The starting design is a 67-residue minibinder that lays its first strand alongside a strand of its target, a dUTPase-like domain-containing protein. All structures and outcomes described here are computed predictions, and none has been verified by measurement.

The target sequence: MADEALYVYLEGPGATLPEQQQRNNYIFYSPVPFTLYPRGVALLSLRLSIIIPRGYIGCFFSLTDANMFGLYASSRIIHAGHREELSVLLFNHDDRFYEGRAGDPVACLVMERLIYPPVRQATLI

The starting binder: MKEREVDLEELESVLGLNFDQLNIYEEDGKIVLKIDSEENGVYVFEFDKDDPRGKEFIEKLLEKLMR

The binder's Leu22 and Ile24 make backbone hydrogen bonds with the target's Leu43 and Val41. At one end of this pairing, binder Asp20 forms a salt bridge with target Arg47. At the other, binder Asn23, Tyr25 and Lys34 gather around target Tyr37. The binder's second helix rests Leu65 and Met66 on target Leu43, while its Met66 and Arg67 make backbone hydrogen bonds to target Arg76.

Does changing the binder's asparagine 23 to histidine, isoleucine 24 to tyrosine and glutamate 38 to alanine compromise recognition of the target? No, predicted recognition is about the same. His23 touches target Ala42 as well as Tyr37, Tyr24 keeps the contacts with target Val41, and position 38 has no steady partner either way. Binder Met66 loses its bond to target Arg76. The starting design remains the current lead.

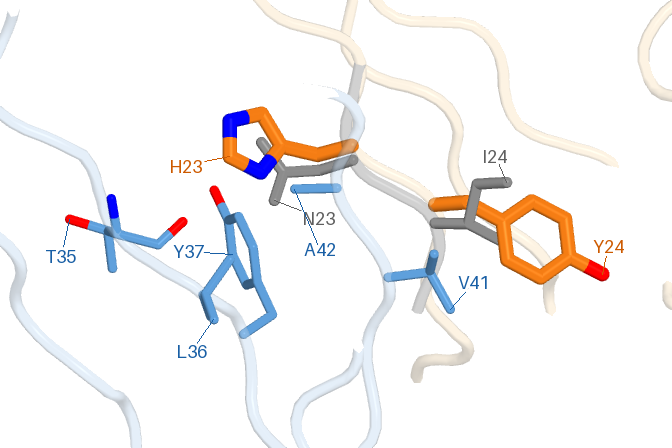
Asparagine 23 to histidine and isoleucine 24 to tyrosine near target Tyr37, Val41 and Ala42, with old side chains gray, new ones orange and target residues blue. Dashes in these pictures mark polar contacts in a single prediction; the text counts only contacts that most of the models share.

Would changing phenylalanine 19 to arginine make a stronger or weaker binder? Neither, as predicted binding is comparable. This loop residue only grazes target Leu43, and arginine adds just a glancing contact with target Ser45, while binder Met66 again loses its hydrogen bond. The substitution is dropped.

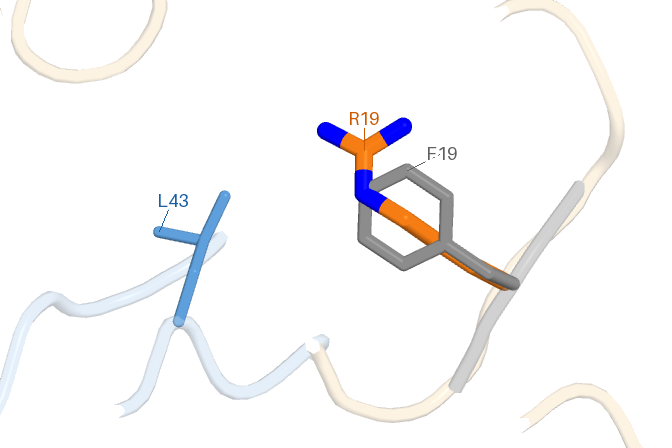
Phenylalanine 19 to arginine beside target Leu43.

How does a design with phenylalanine 19 to valine and aspartate 20 to asparagine compare with the current lead? It is predicted to bind about as well, and is not kept. Val19 brushes target Ser45 instead of Leu43. Asn20 replaces the salt bridge to target Arg47 with a hydrogen bond, which suggests that a neutral polar partner can serve in this setting.

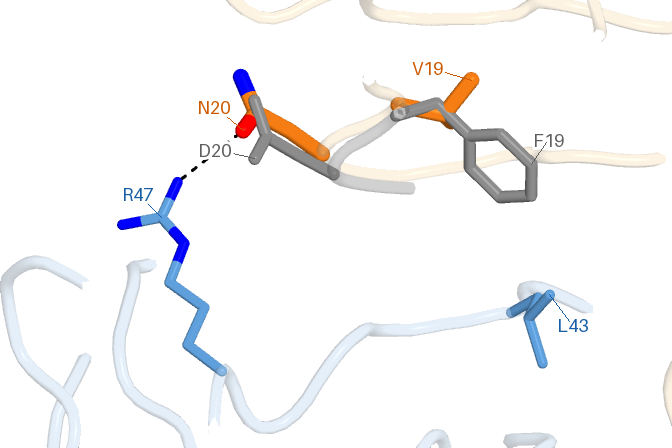
Phenylalanine 19 to valine and aspartate 20 to asparagine near target Leu43 and Arg47.

Does changing glutamate 26 to proline make the binder stick better? Yes, predicted binding improves. The glutamate has no steady target contact, whereas the proline ring sits against target Arg39. That contact, perhaps helped by proline's stiff backbone, seems to outweigh the loss of binder Met66's bond to target Arg76. This design becomes the current lead.

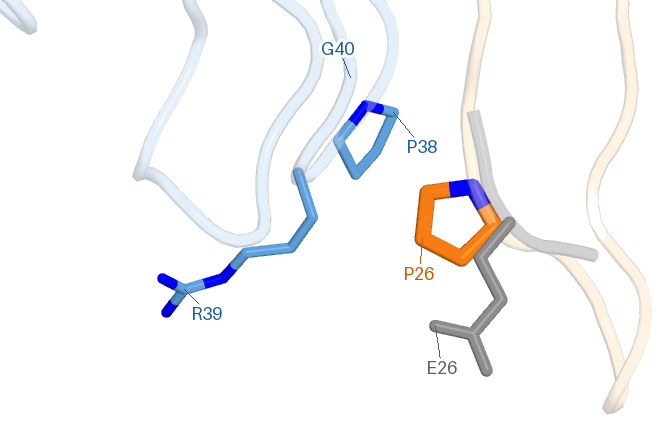
Glutamate 26 to proline beside target Pro38, Arg39 and Gly40.

Is recognition compromised by changing proline 26 to threonine and leucine 65 to phenylalanine? Yes, it is predicted to suffer, so neither is kept. Thr26 gives up the contact with target Arg39, while Phe65 leans on target Leu43 as leucine does. Losing the proline is a plausible cause, though the bulkier helix residue may contribute.

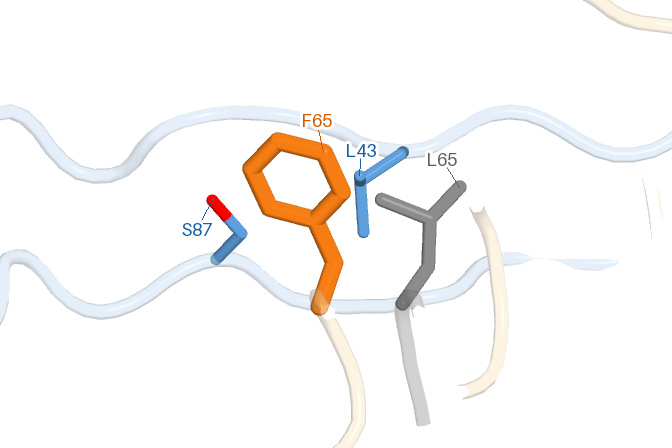
Leucine 65 to phenylalanine near target Leu43 and Ser87.

If we change glutamate 38 to glutamine, is the binder stronger or weaker? Neither, by prediction, and the glutamate stays. In the current lead, this loop residue has come to form a salt bridge with target Arg47, which glutamine scarcely reaches. The bridge seems dispensable here, possibly because binder Asp20 engages the same arginine.

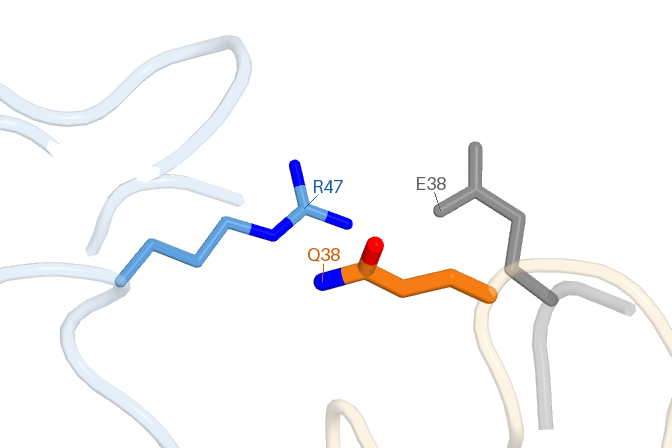
Glutamate 38 to glutamine beside target Arg47.

How does binding compare after changing leucine 22 to alanine? It is expected to stay much the same. The hydrogen bond to target Leu43 comes from the backbone, so it survives the shorter side chain, and binder Met66 picks up contact with that same leucine. The current lead keeps Leu22.

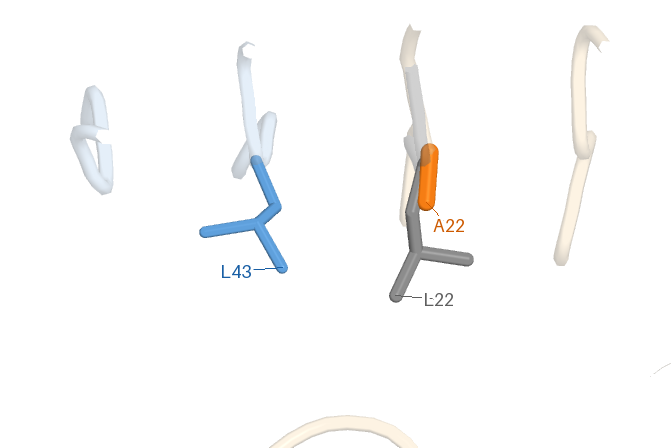
Leucine 22 to alanine beside target Leu43.

Do glutamine 21 to leucine and tyrosine 25 to tryptophan help the binder stick? Yes, modelled binding improves, and both enter the current lead. Gln21 touches target Leu44 and hydrogen-bonds to the backbone of target Thr35. Leu21 instead nestles against the target's Phe34 and Leu44, a natural setting for a nonpolar side chain, and binder Asn23 takes over the hydrogen bond. Trp25 offers target Tyr37 a broader ring. Either substitution, or both, could account for the gain.

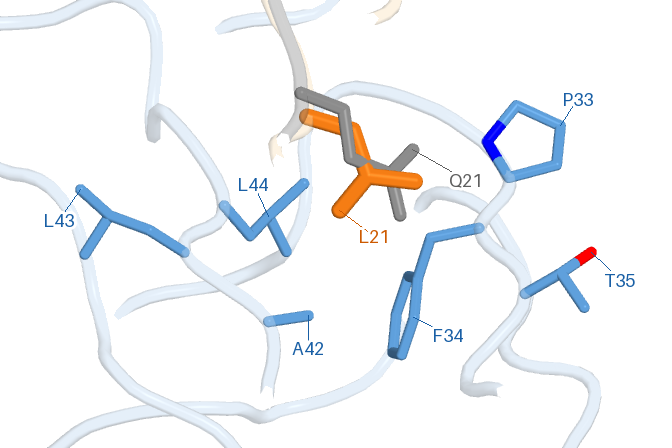
Glutamine 21 to leucine near target Phe34, Thr35 and Leu44.

Does changing tryptophan 25 to methionine and lysine 34 to tyrosine compromise recognition? Yes, predicted recognition falls sharply, and the design is set aside. Both original residues press against target Tyr37, and Lys34 also hydrogen-bonds to it. The new design cannot be placed reliably on the target, perhaps because that tyrosine loses both partners together.

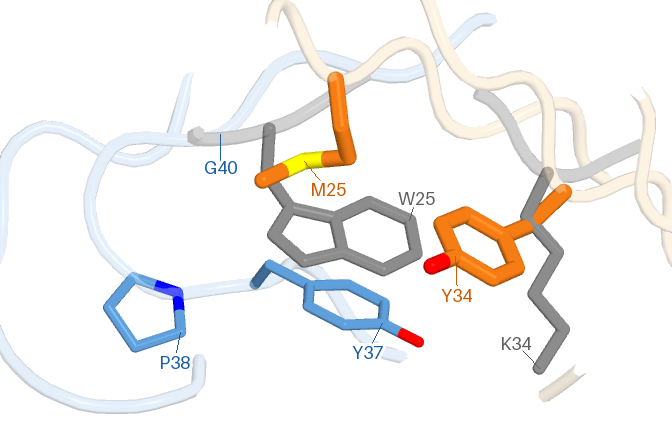
Tryptophan 25 to methionine and lysine 34 to tyrosine with target Tyr37, Pro38 and Gly40.

Would you call a binder with arginine 53 to glutamate and arginine 67 to glutamine stronger or weaker? Stronger, according to the prediction, and it becomes the current lead. Position 53 has no steady target contact before or after. Arg67 skims target Arg76 and Glu84, Gln67 skims only the former, and binder Lys34 stops packing against target Tyr37. These contacts do not explain the gain, though less positive charge might suit a site with several arginines.

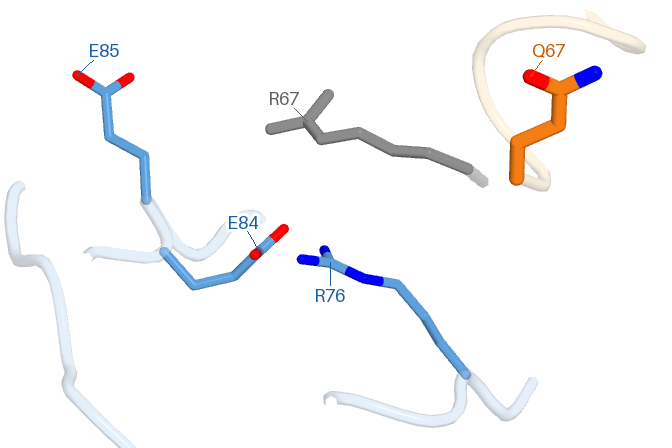
Arginine 67 to glutamine near target Arg76, Glu84 and Glu85.

How does a design with phenylalanine 19 to tyrosine, isoleucine 58 to leucine and leucine 65 to methionine compare? It is predicted to bind more tightly, and all three are carried forward. Leu65 by now only brushes target Leu43, whereas the longer, flexible Met65 settles against target Leu43 and Leu89. Tyr19 trades phenylalanine's packing on target Leu43 for light contact with it and target Ser45, position 58 still has no steady partner, and binder Lys34 regains its packing on target Tyr37. Better coverage of the leucine patch is a plausible explanation, but methionine is not tested alone.

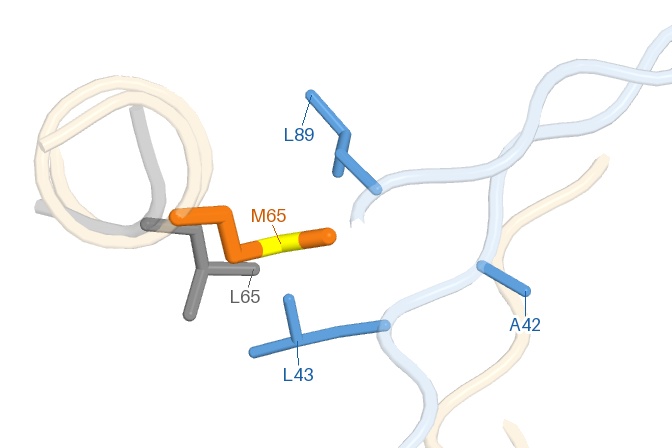
Leucine 65 to methionine near target Ala42, Leu43 and Leu89.

Does the binder stick better with asparagine 23 to isoleucine, tryptophan 25 to methionine and glutamine 67 to tryptophan? No, predicted binding is far worse, and the current lead stands. There, Asn23 bonds to the backbone of target Thr35 and joins Trp25 against target Tyr37, while Gln67 makes a backbone hydrogen bond to target Arg76. No dependable arrangement emerges for the new design. Isoleucine's side chain cannot hydrogen-bond and methionine has no ring, so several losses may add up.

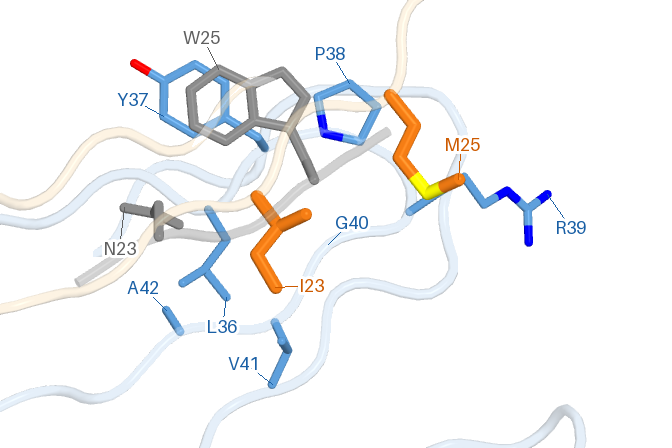
Asparagine 23 to isoleucine and tryptophan 25 to methionine, laid onto the earlier design's pose near target Tyr37, Pro38 and Ala42.

Do asparagine 23 to leucine, tryptophan 25 to phenylalanine and proline 26 to tryptophan compromise recognition? Yes, severely in the prediction, and none is kept. The original residues engage the target's Thr35, Tyr37 and Arg39. The design's position is too uncertain to read new contacts, but removing a polar group, shrinking a ring and adding bulk may disturb this whole stretch.

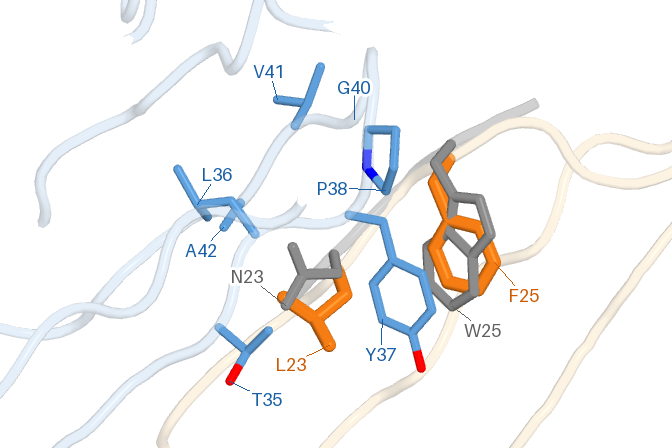
Asparagine 23 to leucine and tryptophan 25 to phenylalanine with target Thr35, Tyr37 and Ala42.

Would asparagine 23 to glutamine and tryptophan 25 to tyrosine give a stronger or weaker binder? Much weaker, by prediction, so both are dropped. Gln23 hydrogen-bonds to the target backbone at Thr35 and Tyr37 and touches target Tyr37 and Ala42, while Tyr25 still meets target Tyr37. Binder Leu21, however, loses target Phe34. The longer glutamine or smaller ring may unsettle the strand, though the contacts hardly explain so large a drop.

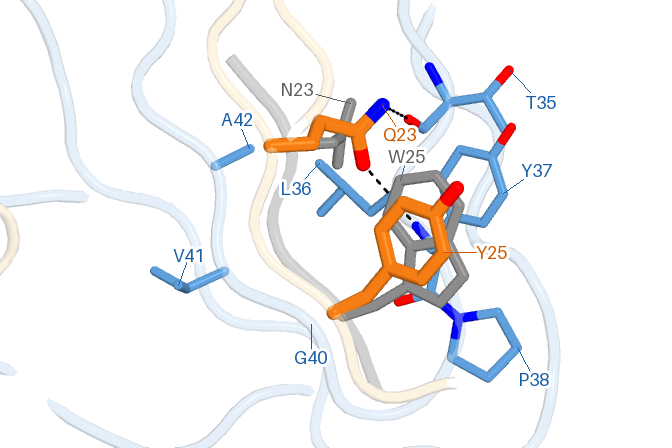
Asparagine 23 to glutamine and tryptophan 25 to tyrosine near target Thr35, Tyr37 and Ala42.

How does binding compare with aspartate 20 to asparagine, tryptophan 25 to phenylalanine and glutamate 38 to asparagine? It is computed to be weaker, and the current lead is unchanged. Both salt bridges to target Arg47 become hydrogen bonds, and Phe25 stays against target Tyr37. Earlier designs tolerate losing either acid separately, so the cost may come from neutralizing both, from the smaller ring, or from the combination.

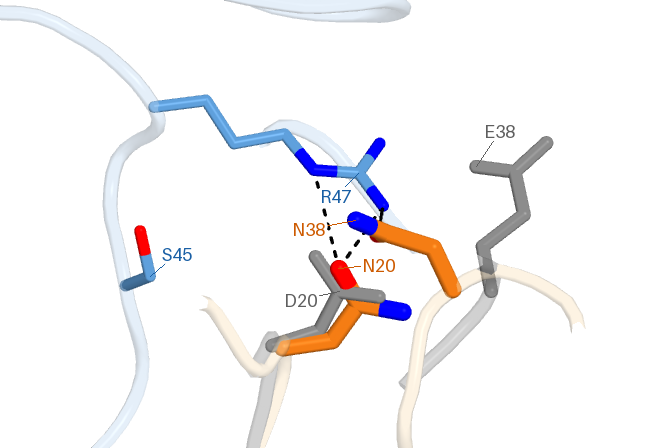
Aspartate 20 to asparagine and glutamate 38 to asparagine near target Ser45 and Arg47.

Does changing tyrosine 19 to serine and isoleucine 24 to threonine improve the binder's grip? No, modelled binding is much worse, and the design is discarded. Ser19 loses the light contacts with target Leu43 and Ser45, and Thr24 loses the backbone bond to target Val41. Threonine has the same backbone groups as isoleucine, so the effect is presumably indirect: larger, less polar side chains may help hold the strand in place.

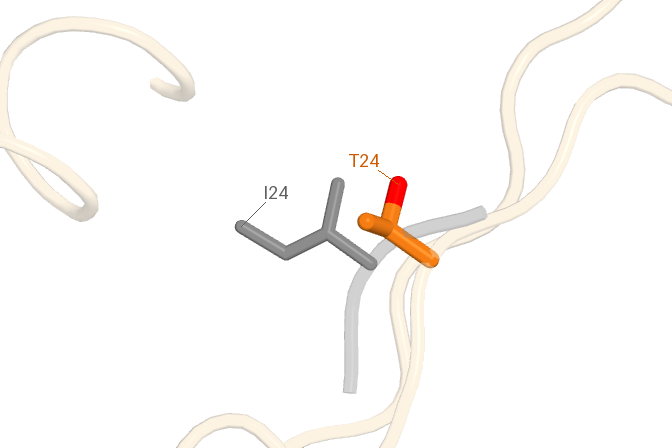
Isoleucine 24 to threonine, with the old binder laid onto the new pose and no target residues drawn.

Is recognition compromised by leucine 21 to phenylalanine and tryptophan 25 to isoleucine? Yes, the predicted loss is large, and neither is kept. Phe21 touches target Thr35 as well as Phe34 and Leu44, and Ile25 still meets target Tyr37, but the binder shifts. Its Tyr19, Asp20 and Leu22 gain contacts with target Arg47, Val32 and Leu43, respectively. Meanwhile, Asp20 loses its backbone bond to target Ser45, Pro26 leaves target Arg39, and Glu38 loses its salt bridge. The new shapes seem to fit only at the expense of the existing alignment.

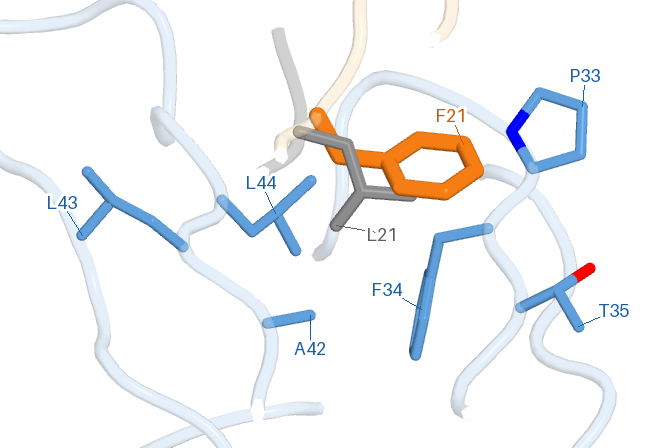
Leucine 21 to phenylalanine near target Phe34, Thr35 and Leu44.

If we change leucine 22 to phenylalanine and tryptophan 25 to glutamine, is the result stronger or weaker? Far weaker, by prediction, so the current lead stays. Leu22 pairs with the backbone of target Leu43 and Trp25 lies against target Tyr37, but the new design finds no convincing placement. Phenylalanine may crowd the pairing, and polar glutamine is probably a poor stand-in for a broad ring.

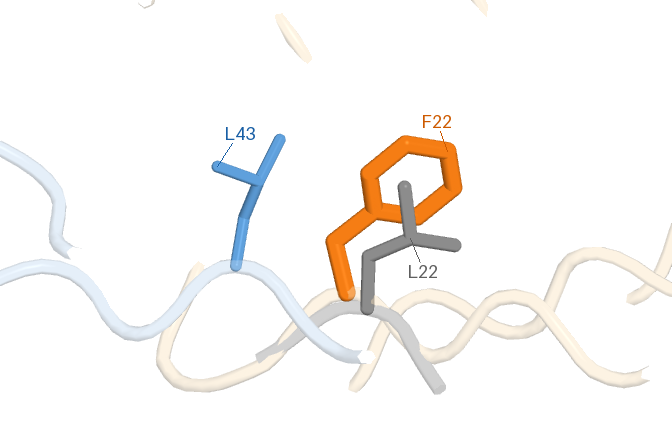
Leucine 22 to phenylalanine with target Leu43.

How does a design with aspartate 20 to histidine, leucine 22 to methionine and lysine 34 to phenylalanine compare? It is expected to bind much more weakly, and is not kept. The original residues supply backbone bonds to target Ser45 and Leu43, a salt bridge to target Arg47 and a hydrogen bond to target Tyr37. The new contacts cannot be assigned with confidence, but histidine lacks the negative charge and phenylalanine the hydrogen-bond donor, and either could matter.

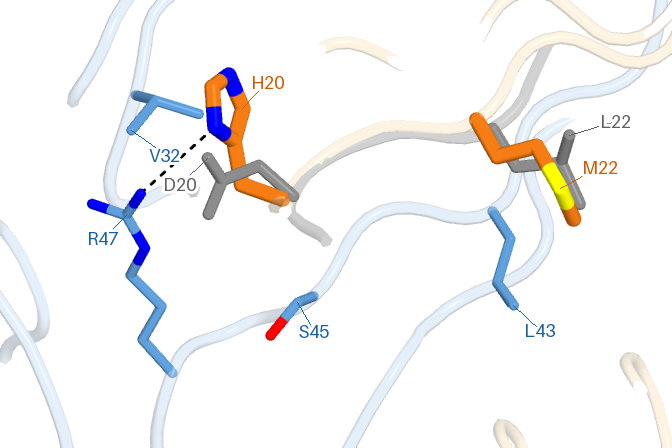
Aspartate 20 to histidine and leucine 22 to methionine with target Leu43, Ser45 and Arg47.

The best design overall, predicted to bind far better than the start and with a confidently modelled interface, is: MKEREVDLEELESVLGLNYDLLNIWPEDGKIVLKIDSEENGVYVFEFDKDDPEGKEFLEKLLEKMMQ

It carries phenylalanine 19 to tyrosine, glutamine 21 to leucine, tyrosine 25 to tryptophan, glutamate 26 to proline, arginine 53 to glutamate, isoleucine 58 to leucine, leucine 65 to methionine and arginine 67 to glutamine.

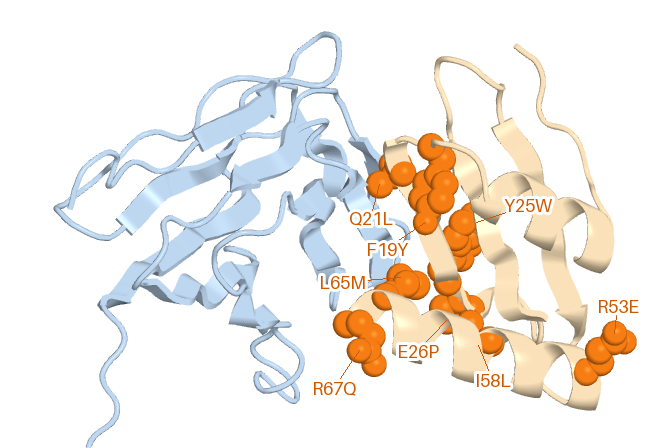
The whole final complex, with the target pale blue, the binder pale orange and side chains that differ from the start as orange spheres.

For this target, the predictions favor a binder strand whose backbone at positions 20, 22 and 24 pairs with target Ser45, Leu43 and Val41. Along it, they favor a medium-sized nonpolar residue such as leucine at 21 against target Phe34 and Leu44, a short polar asparagine at 23 for the backbone of target Thr35, and proline at 26 against target Arg39, the only gain traced to a single substitution. Target Tyr37 appears best served by a broad tryptophan ring at 25 and a hydrogen-bonding lysine at 34. Around this core, the favored design offers target Arg47 acids at 20 and 38, and covers the target's Leu43 and Leu89 patch with methionines at 65 and 66.

The predictions argue against neutralizing both acids, putting phenylalanine at 21 or 22, placing an aromatic ring at 34, or making 19 and 24 small and polar. Each warning comes from combined substitutions, as does the most consistent one: every design that replaces binder Trp25 is predicted to bind worse, usually by a wide margin.